A nanobody against Caenorhabditis elegans vitellogenin-6

The nanobody covered a patch of vitellogenin-6 (vit-6) made of β-strands and the loops around them. The strands offered small hydrophobic side chains alongside lysines and glutamates, while the loops added tyrosines and many more charged residues. All structures and outcomes described here were computed from predictions of the binding interface, not measured.

Target sequence: ANCVVKSTKINTFDQVAYRNQFTPCYSVLAKDCGSEKSEPRFVVLMKKINEKKEWKNVKVVYGENEIEMYKTEEGLICRVNGEEIEYQPESEIEKKQYNIIWLNKNTLKFDSDDVTVQFDGVNARIHLSALYRNQQCGLCGHYDNEKETEFYDAENQENTIPKFAKSYLYKDSKCN

Starting nanobody: AVQLQASGGGFVQPGGSLRLSCAASGFTFDDYAMGWFRQAPGKEREFVSAIRKSSKHTHYAKSVQGRFTISRDNSKNTVYLQMNSLRAEDTATYYCAASKHMPMREYEIYNYWGQGTQVTVSS

Co-folded model of the target and the binder:
């Protein structure tokens, strides 16, 4: 299943489309919501990084790793645990639990058995393993083949679209 | 009211060790990740180490990897930073912080901050 995230539009894992505006604070696109007792195995976050451009920052938290991808004037930058990874055409950076793949200078793919994120600095495409059916939450919906519950918020309460979206926002000083 | 009280700083010679403690109150400690940041005069605050609410998930800045160990004791609402093989460049004020968010390396996502404890490494 795929979620497609554009600057003002999100098409969820269950093919529900709605309008959304990103802010300088991270919003949760997709997250492992399977068990309250364990930490999520992954979290995919997105924020806006330029007021005049549609550039975004995507962060993937996966196990012990934080992978950050963001657009600059020189192209897309990738950082793993705070350290920048140099672009190499069609190269793959293989790690124990995931791969990072430069599809080209302006498009990067984070790939794992659980989640795949493709990002070009503006738009993202997120693919989830079928193992996360009924175990996913975020702006990409719930991956439960149920359109009626798509906008249940982070507290699993039925909400309007703006309230649903706000429940997945990481507030900090930049967006208050 | 949330409080984070950092302690254990001091003066130490290069190669020495210190153990920092941060006692927390005013929130459900078990639900929060805990982090340590440091700031030297004239420099930006930088990430040192973090531990998720599960004590099995730890993060370290490259500059301290292998020398520092973060741990937590949820029964005492306390996070620790064991600092070994200290160097002059480790001199800074060390701050503990708490967050419910998953990213650990960005200081801006931490909700609560302590006032810090001074570590000075000098011969």
């Amino acid at each position: 299943a795929n979620c497609v995230v554009k600057s003002t539009k999100i098409n969820t894992f269950d093919q529900v489309a709605y309008r959304n505006q990103f802010t300088p604070c991270y919003s949760v696109l997709a997250k492992d919501c399977g068990s309250e007792k364990s930490e999520p195995r992954f979290v995919v976050l997105m924020k806006k990084i330029n007021e005049k451009k549609e550039w975004k920052n995507v962060k993937v938290v996966y196990g012990e790793n934080e992978i950050e991808m963001y657009k600059t004037e020189e192209g897309l930058i990738c950082r793993v645990n705070g350290e920048e990874i140099e672009y190499q055409p069609e190269s793959e950076i293989e790690k124990k639990q995931y791969n990072i793949i430069w599809l080209n200078k302006n498009t990067l793919k984070f790939d794992s058995d659980d989640v795949t994120v493709q990002f070009d600095g503006v738009n993202a495409r997120i693919h989830l393993s079928a193992l996360y059916r009924n175990q996913q939450c975020g702006l990409c919906g719930h991956y439960d083949n149920e359109k009626e519950t798509e906008f249940y918020d982070a507290e699993n309460q039925e909400n309007t679209i703006p309230k649903f979206a706000k429940s997945y926002l990481y507030k900090d000083s930049k967006c208050n | 009211a949330v409080q984070l009280q950092a302690s254990g700083g001091g003066f130490v010679q290069p190669g020495g060790s210190l153990r920092l403690s941060c006692a927390a109150s005013g929130f459900t400690f078990d639900d929060y990740a805990m982090g340590w940041f440091r700031q030297a005069p004239g420099k930006e605050r930088e990430f040192v180490s973090a531990i998720r609410k599960s004590s099995k998930h730890t993060h370290y800045a490259k500059s301290v990897q292998g020398r520092f160990t973060i741990s937590r004791d949820n029964s005492k609402n306390t996070v620790y930073l064991q600092m070994n093989s200290l160097r002059a460049e480790d001199t800074a004020t060390y701050y503990c912080a708490a967050s419910k968010h998953m990213p650990m390396r960005e200081y801006e996502i931490y909700n609560y901050w302590g006032q810090g404890t001074q570590v000075t490494v000098s011969s």

Numbering runs sequentially along each chain and follows no antibody scheme. At the start, the binder's CDR2 loop lay against target E39, G63 and E64. Its CDR3 loop reached across target V43, L45 and V61 and out to the loop carrying Y170. Each mutant was made from, and compared with, the best design up to that point, called the baseline.

The first mutant, H101V in CDR3, ranked about the same as the start and was not kept. Valine rested against target Y170 as histidine had, while a few contacts came and went elsewhere. Touching that tyrosine apparently did not require a ring.

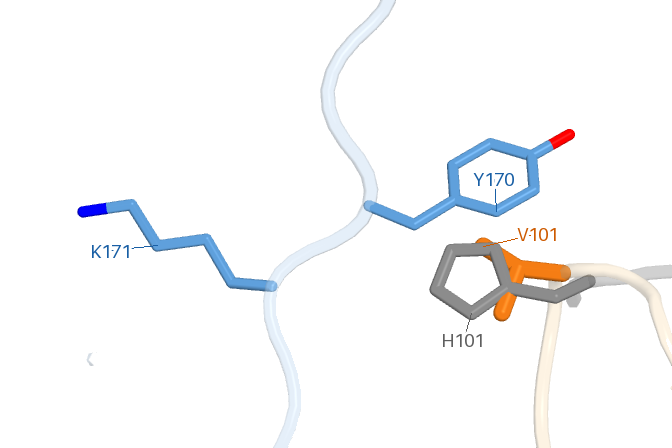
The H101V replacement is shown with target Y170 and K171, with the old side chain in gray, the new one in orange and target residues in blue. Dashes in these pictures mark polar contacts in a single prediction; the text follows the consensus of the predictions, so the two can differ.

E106Y, further along CDR3, was predicted to bind far worse. The glutamate had lain against target Y26 and formed salt bridges with K47 and K59, despite the like charge of nearby E68. With tyrosine, the binder could not be placed reliably, so its new contacts were uncertain. A plausible cause was the loss of a negative charge facing those lysines.

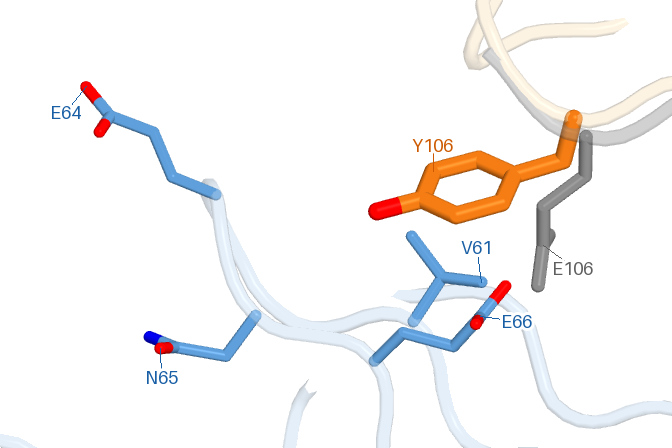
E106Y is shown with target V61, E64, N65 and E66, with the old binder laid onto the new pose.

With H101E, predicted affinity was essentially unchanged, and the starting design remained the baseline. Glutamate also leaned on target Y170, while binder E108 gained contact with target D172 and binder I109 with Y170. Extra contacts did not automatically mean a better rank.

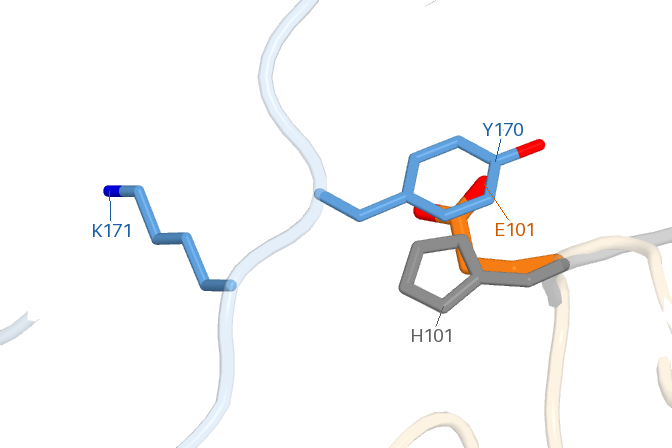
H101E is shown beside target Y170 and K171.

The H101Y mutant ranked better and became the baseline. Tyrosine kept the contact with target Y170 and added a hydrogen bond to the backbone of target K171. Its hydroxyl sits at the far end of a rigid ring, and that extra reach may have accounted for the gain.

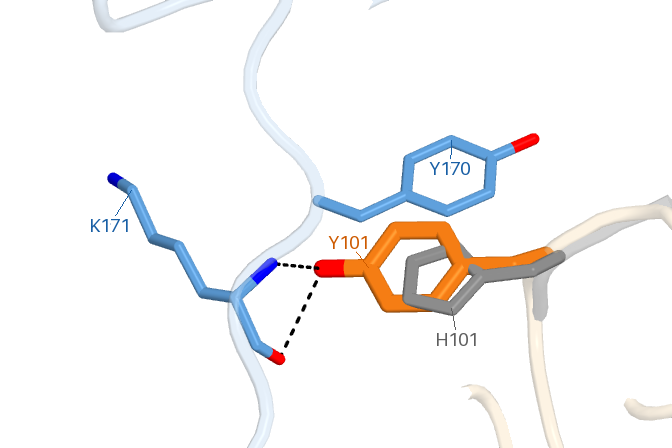
H101Y is shown beside target Y170 and K171.

Y101M gave a poorer predicted binder, so tyrosine stayed. Methionine still touched target Y170 but made no hydrogen bond to K171. Binder E106 also lost its contact with target Y26 and its salt bridge with K47, so the cost may have extended beyond the replaced residue.

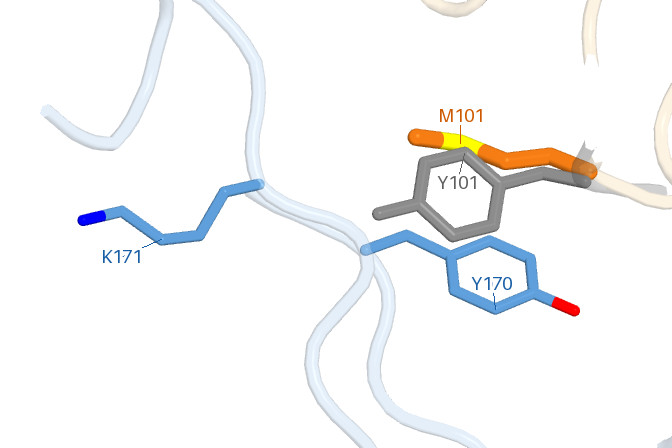
Y101M is shown with target Y170 and K171.

N111E, near the end of CDR3, ranked slightly worse and was set aside. The asparagine had only grazed target K171, and glutamate found no lasting partner. Placing an acid near a lysine did not produce a salt bridge, and the contacts offered little explanation for the small drop.

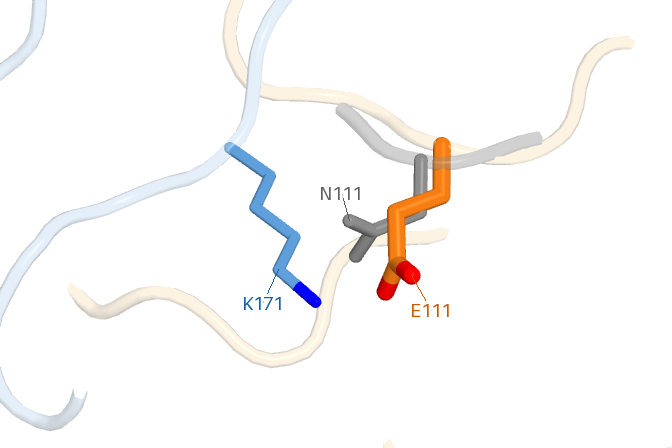
N111E is shown with target K171.

At the same position, N111Y ranked about level with the baseline and was not adopted. Tyrosine turned the glancing contact with target K171 into a closer one, with a hydrogen bond to its backbone. Among other shifts, however, binder M102 lost target V61, and binder E106 lost Y26 and K47. The gains and losses may have cancelled.

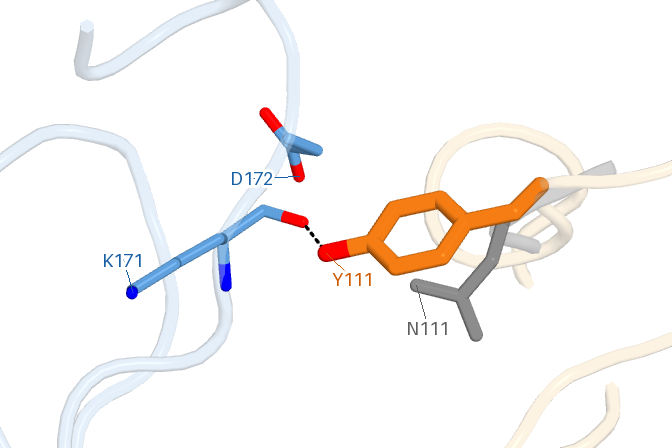
N111Y is shown with target K171 and D172.

With E106K, predicted affinity fell steeply. In the baseline, the glutamate had hydrogen-bonded to target Y26 as well as pairing with K47 and K59. The lysine mutant had no dependable binding orientation. Repulsion from the target's lysines was a reasonable suspect, but neutral tyrosine had also fared badly, which pointed to the missing carboxylate as the shared problem. E106 was retained.

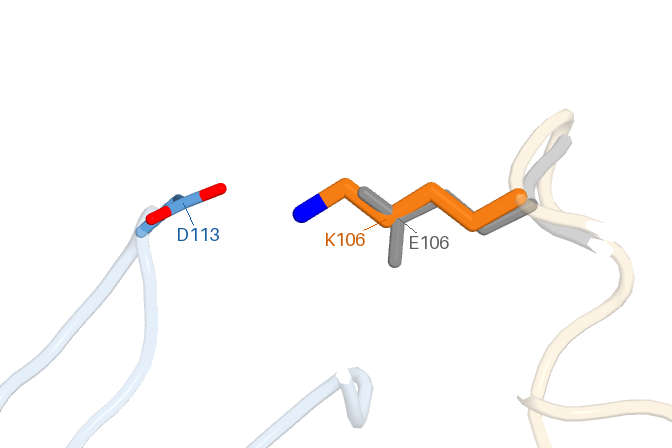
E106K is shown with target D113, with the old binder laid onto the new pose.

N111Q was predicted to bind slightly better and joined Y101 in the baseline. Glutamine carries the same amide as asparagine on a longer arm, yet it exchanged the faint touch on target K171 for no persistent contact. The contacts did not explain this small gain.

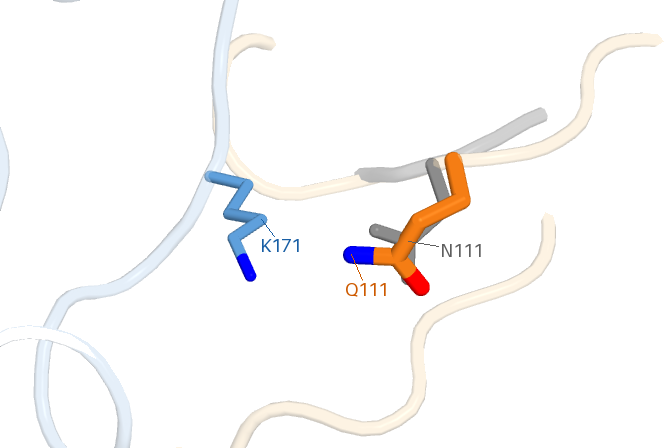
N111Q is shown with target K171.

The Y101P mutant ranked far worse and was dropped. Where tyrosine had engaged target Y170 and the K171 backbone, proline left the placement of the whole binder in doubt. Proline restricts the backbone and lacks an amide hydrogen, so it may have disturbed the shape of CDR3.

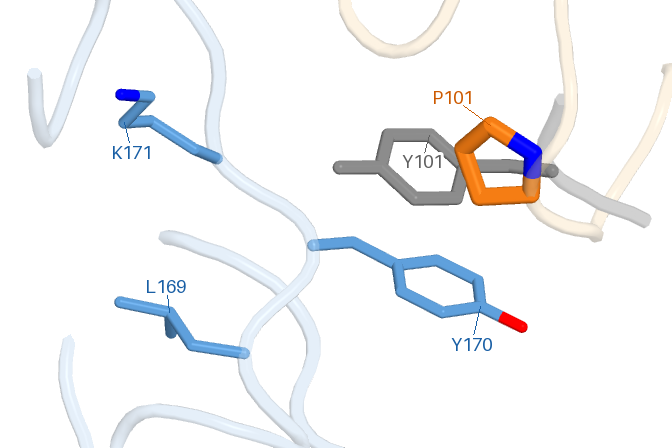
Y101P is shown with target L169, Y170 and K171.

In CDR2, H59F made a better predicted binder and was carried forward. Histidine had only brushed target E64 and E66, whereas phenylalanine settled against E64. Binder S54 gained a backbone hydrogen bond to target E39, as did binder T58 to E64, although binder R52 lost its bond to G63. A glutamate has a nonpolar stem beneath its charged tip, which may have suited the more hydrophobic ring.

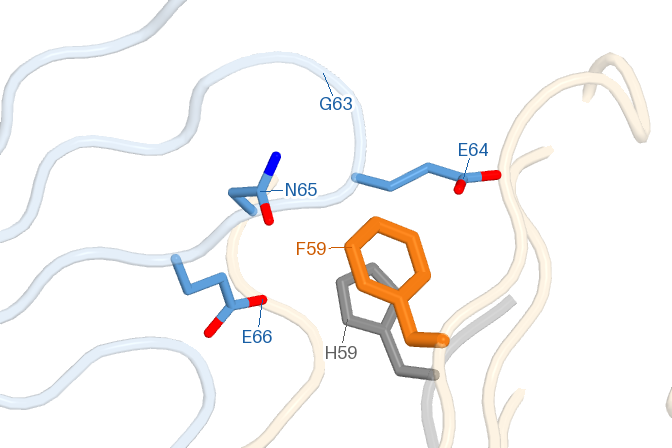
H59F is shown with target G63, E64, N65 and E66.

The next mutant combined H57Y in CDR2 with M102W in CDR3, and predicted affinity rose sharply. Both replacements entered the baseline. Y57 kept histidine's contacts with target G63 and E64 and also reached E39. W102 covered target P40, V43 and V61 as methionine had, extended to K31, and hydrogen-bonded through its own backbone to Y170.

Around them, binder F59 reached target E66 and binder Y101 engaged D172, while binder S54 let go of E39 and binder P103 of L45. The larger aromatic side chains probably covered the surface more fully, but since they arrived together, this mutant could not apportion the credit.

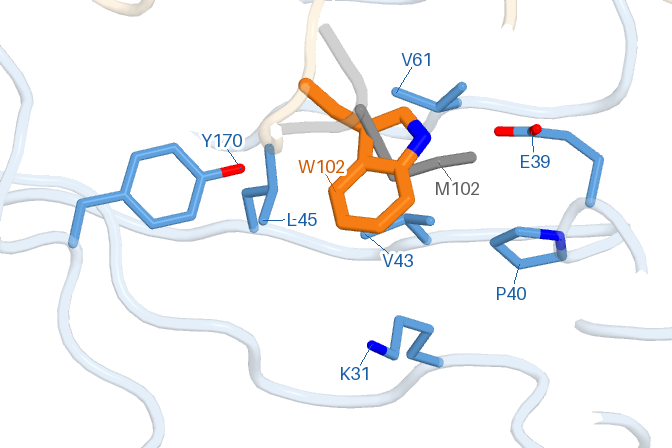
M102W is shown with target K31, E39, P40, V43, L45, V61 and Y170.

W102V was predicted to bind worse, so tryptophan stayed. Valine held on to target V43 and V61 and kept the backbone bond to Y170, but fell short of K31 and P40. Binder F59 lost target E66 and binder Y101 lost D172, although binder S54 regained E39. With Y57 unchanged, this suggested that bulk at position 102 mattered, though it did not test tryptophan against the original methionine.

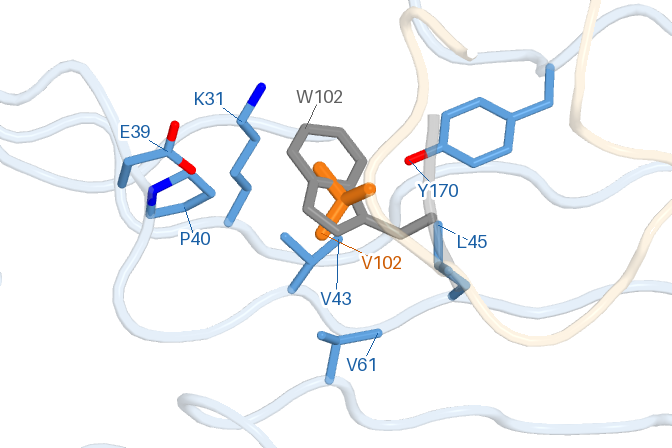
W102V is shown with target K31, E39, P40, V43, L45, V61 and Y170.

Y101E left the ranking about where it was, and the baseline stood. Glutamate stayed against target Y170 but gave up tyrosine's hydrogen bonds to the K171 and D172 backbones. Elsewhere, binder Y107 formed a bond to target K174 as binder E108 lost one, binder Q111 lost D172, and binder S54 bonded to E39. Such rearrangements may have compensated, or tyrosine may have mattered less with the other aromatic residues in place.

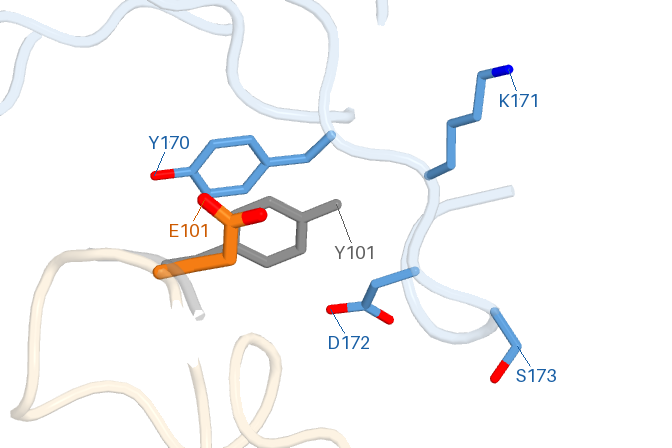
Y101E is shown with target Y170, K171, D172 and S173.

With Y101Q, predicted affinity held roughly steady, and tyrosine was kept. Glutamine preserved the contact with target Y170 without tyrosine's hydrogen bonds. Binder K53 and S54 gained bonds to target E36 and E39 respectively, while binder E108 lost K174. Since the amide and the acid fared alike, charge at this position seemed to matter little.

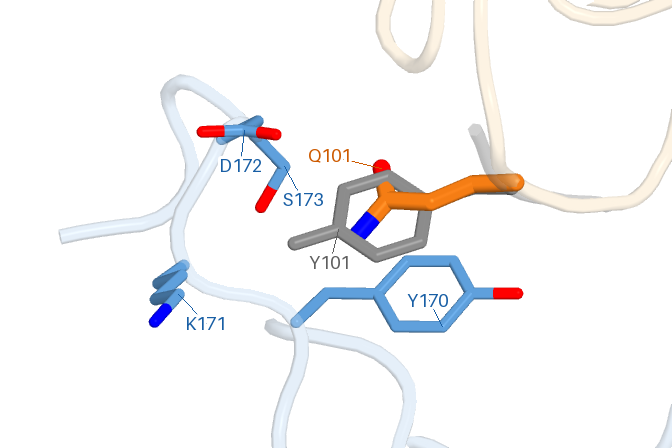
Y101Q is shown with target Y170, K171, D172 and S173.

The best design overall carried H57Y, H59F, H101Y, M102W and N111Q. It ranked far better than the start, and its interface was predicted with confidence.

Final nanobody: AVQLQASGGGFVQPGGSLRLSCAASGFTFDDYAMGWFRQAPGKEREFVSAIRKSSKYTFYAKSVQGRFTISRDNSKNTVYLQMNSLRAEDTATYYCAASKYWPMREYEIYQYWGQGTQVTVSS

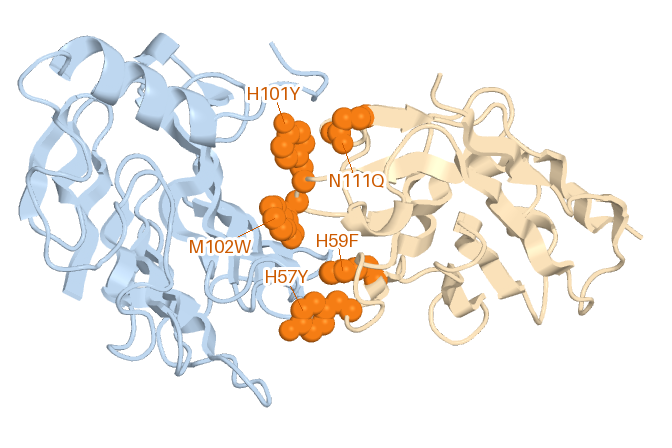
The whole final complex is shown with the target in pale blue, the binder in pale orange and the side chains that differ from the start as orange spheres.

Against this target, the predictions favored a CDR3 with glutamate at 106, facing target Y26 and the lysines K47 and K59, and a large aromatic residue at 102, spanning target K31, P40, V43 and V61. In CDR2 they favored phenylalanine at 59 against target E64 and E66. Tyrosine at 57 lay along target E39, G63 and E64, though it was never tested alone. Binder P103, M104 and R105, which were never varied, gathered around target E66 in the final interface.

Position 101, against target Y170, was more tolerant: tyrosine helped early, but glutamate and glutamine matched it in the final setting. Glutamine at 111 was a slight preference over asparagine, and glutamate there a slight liability. The predictions argued against methionine at 101 and a small side chain such as valine at 102, and most strongly against proline at 101 or giving up the acid at 106.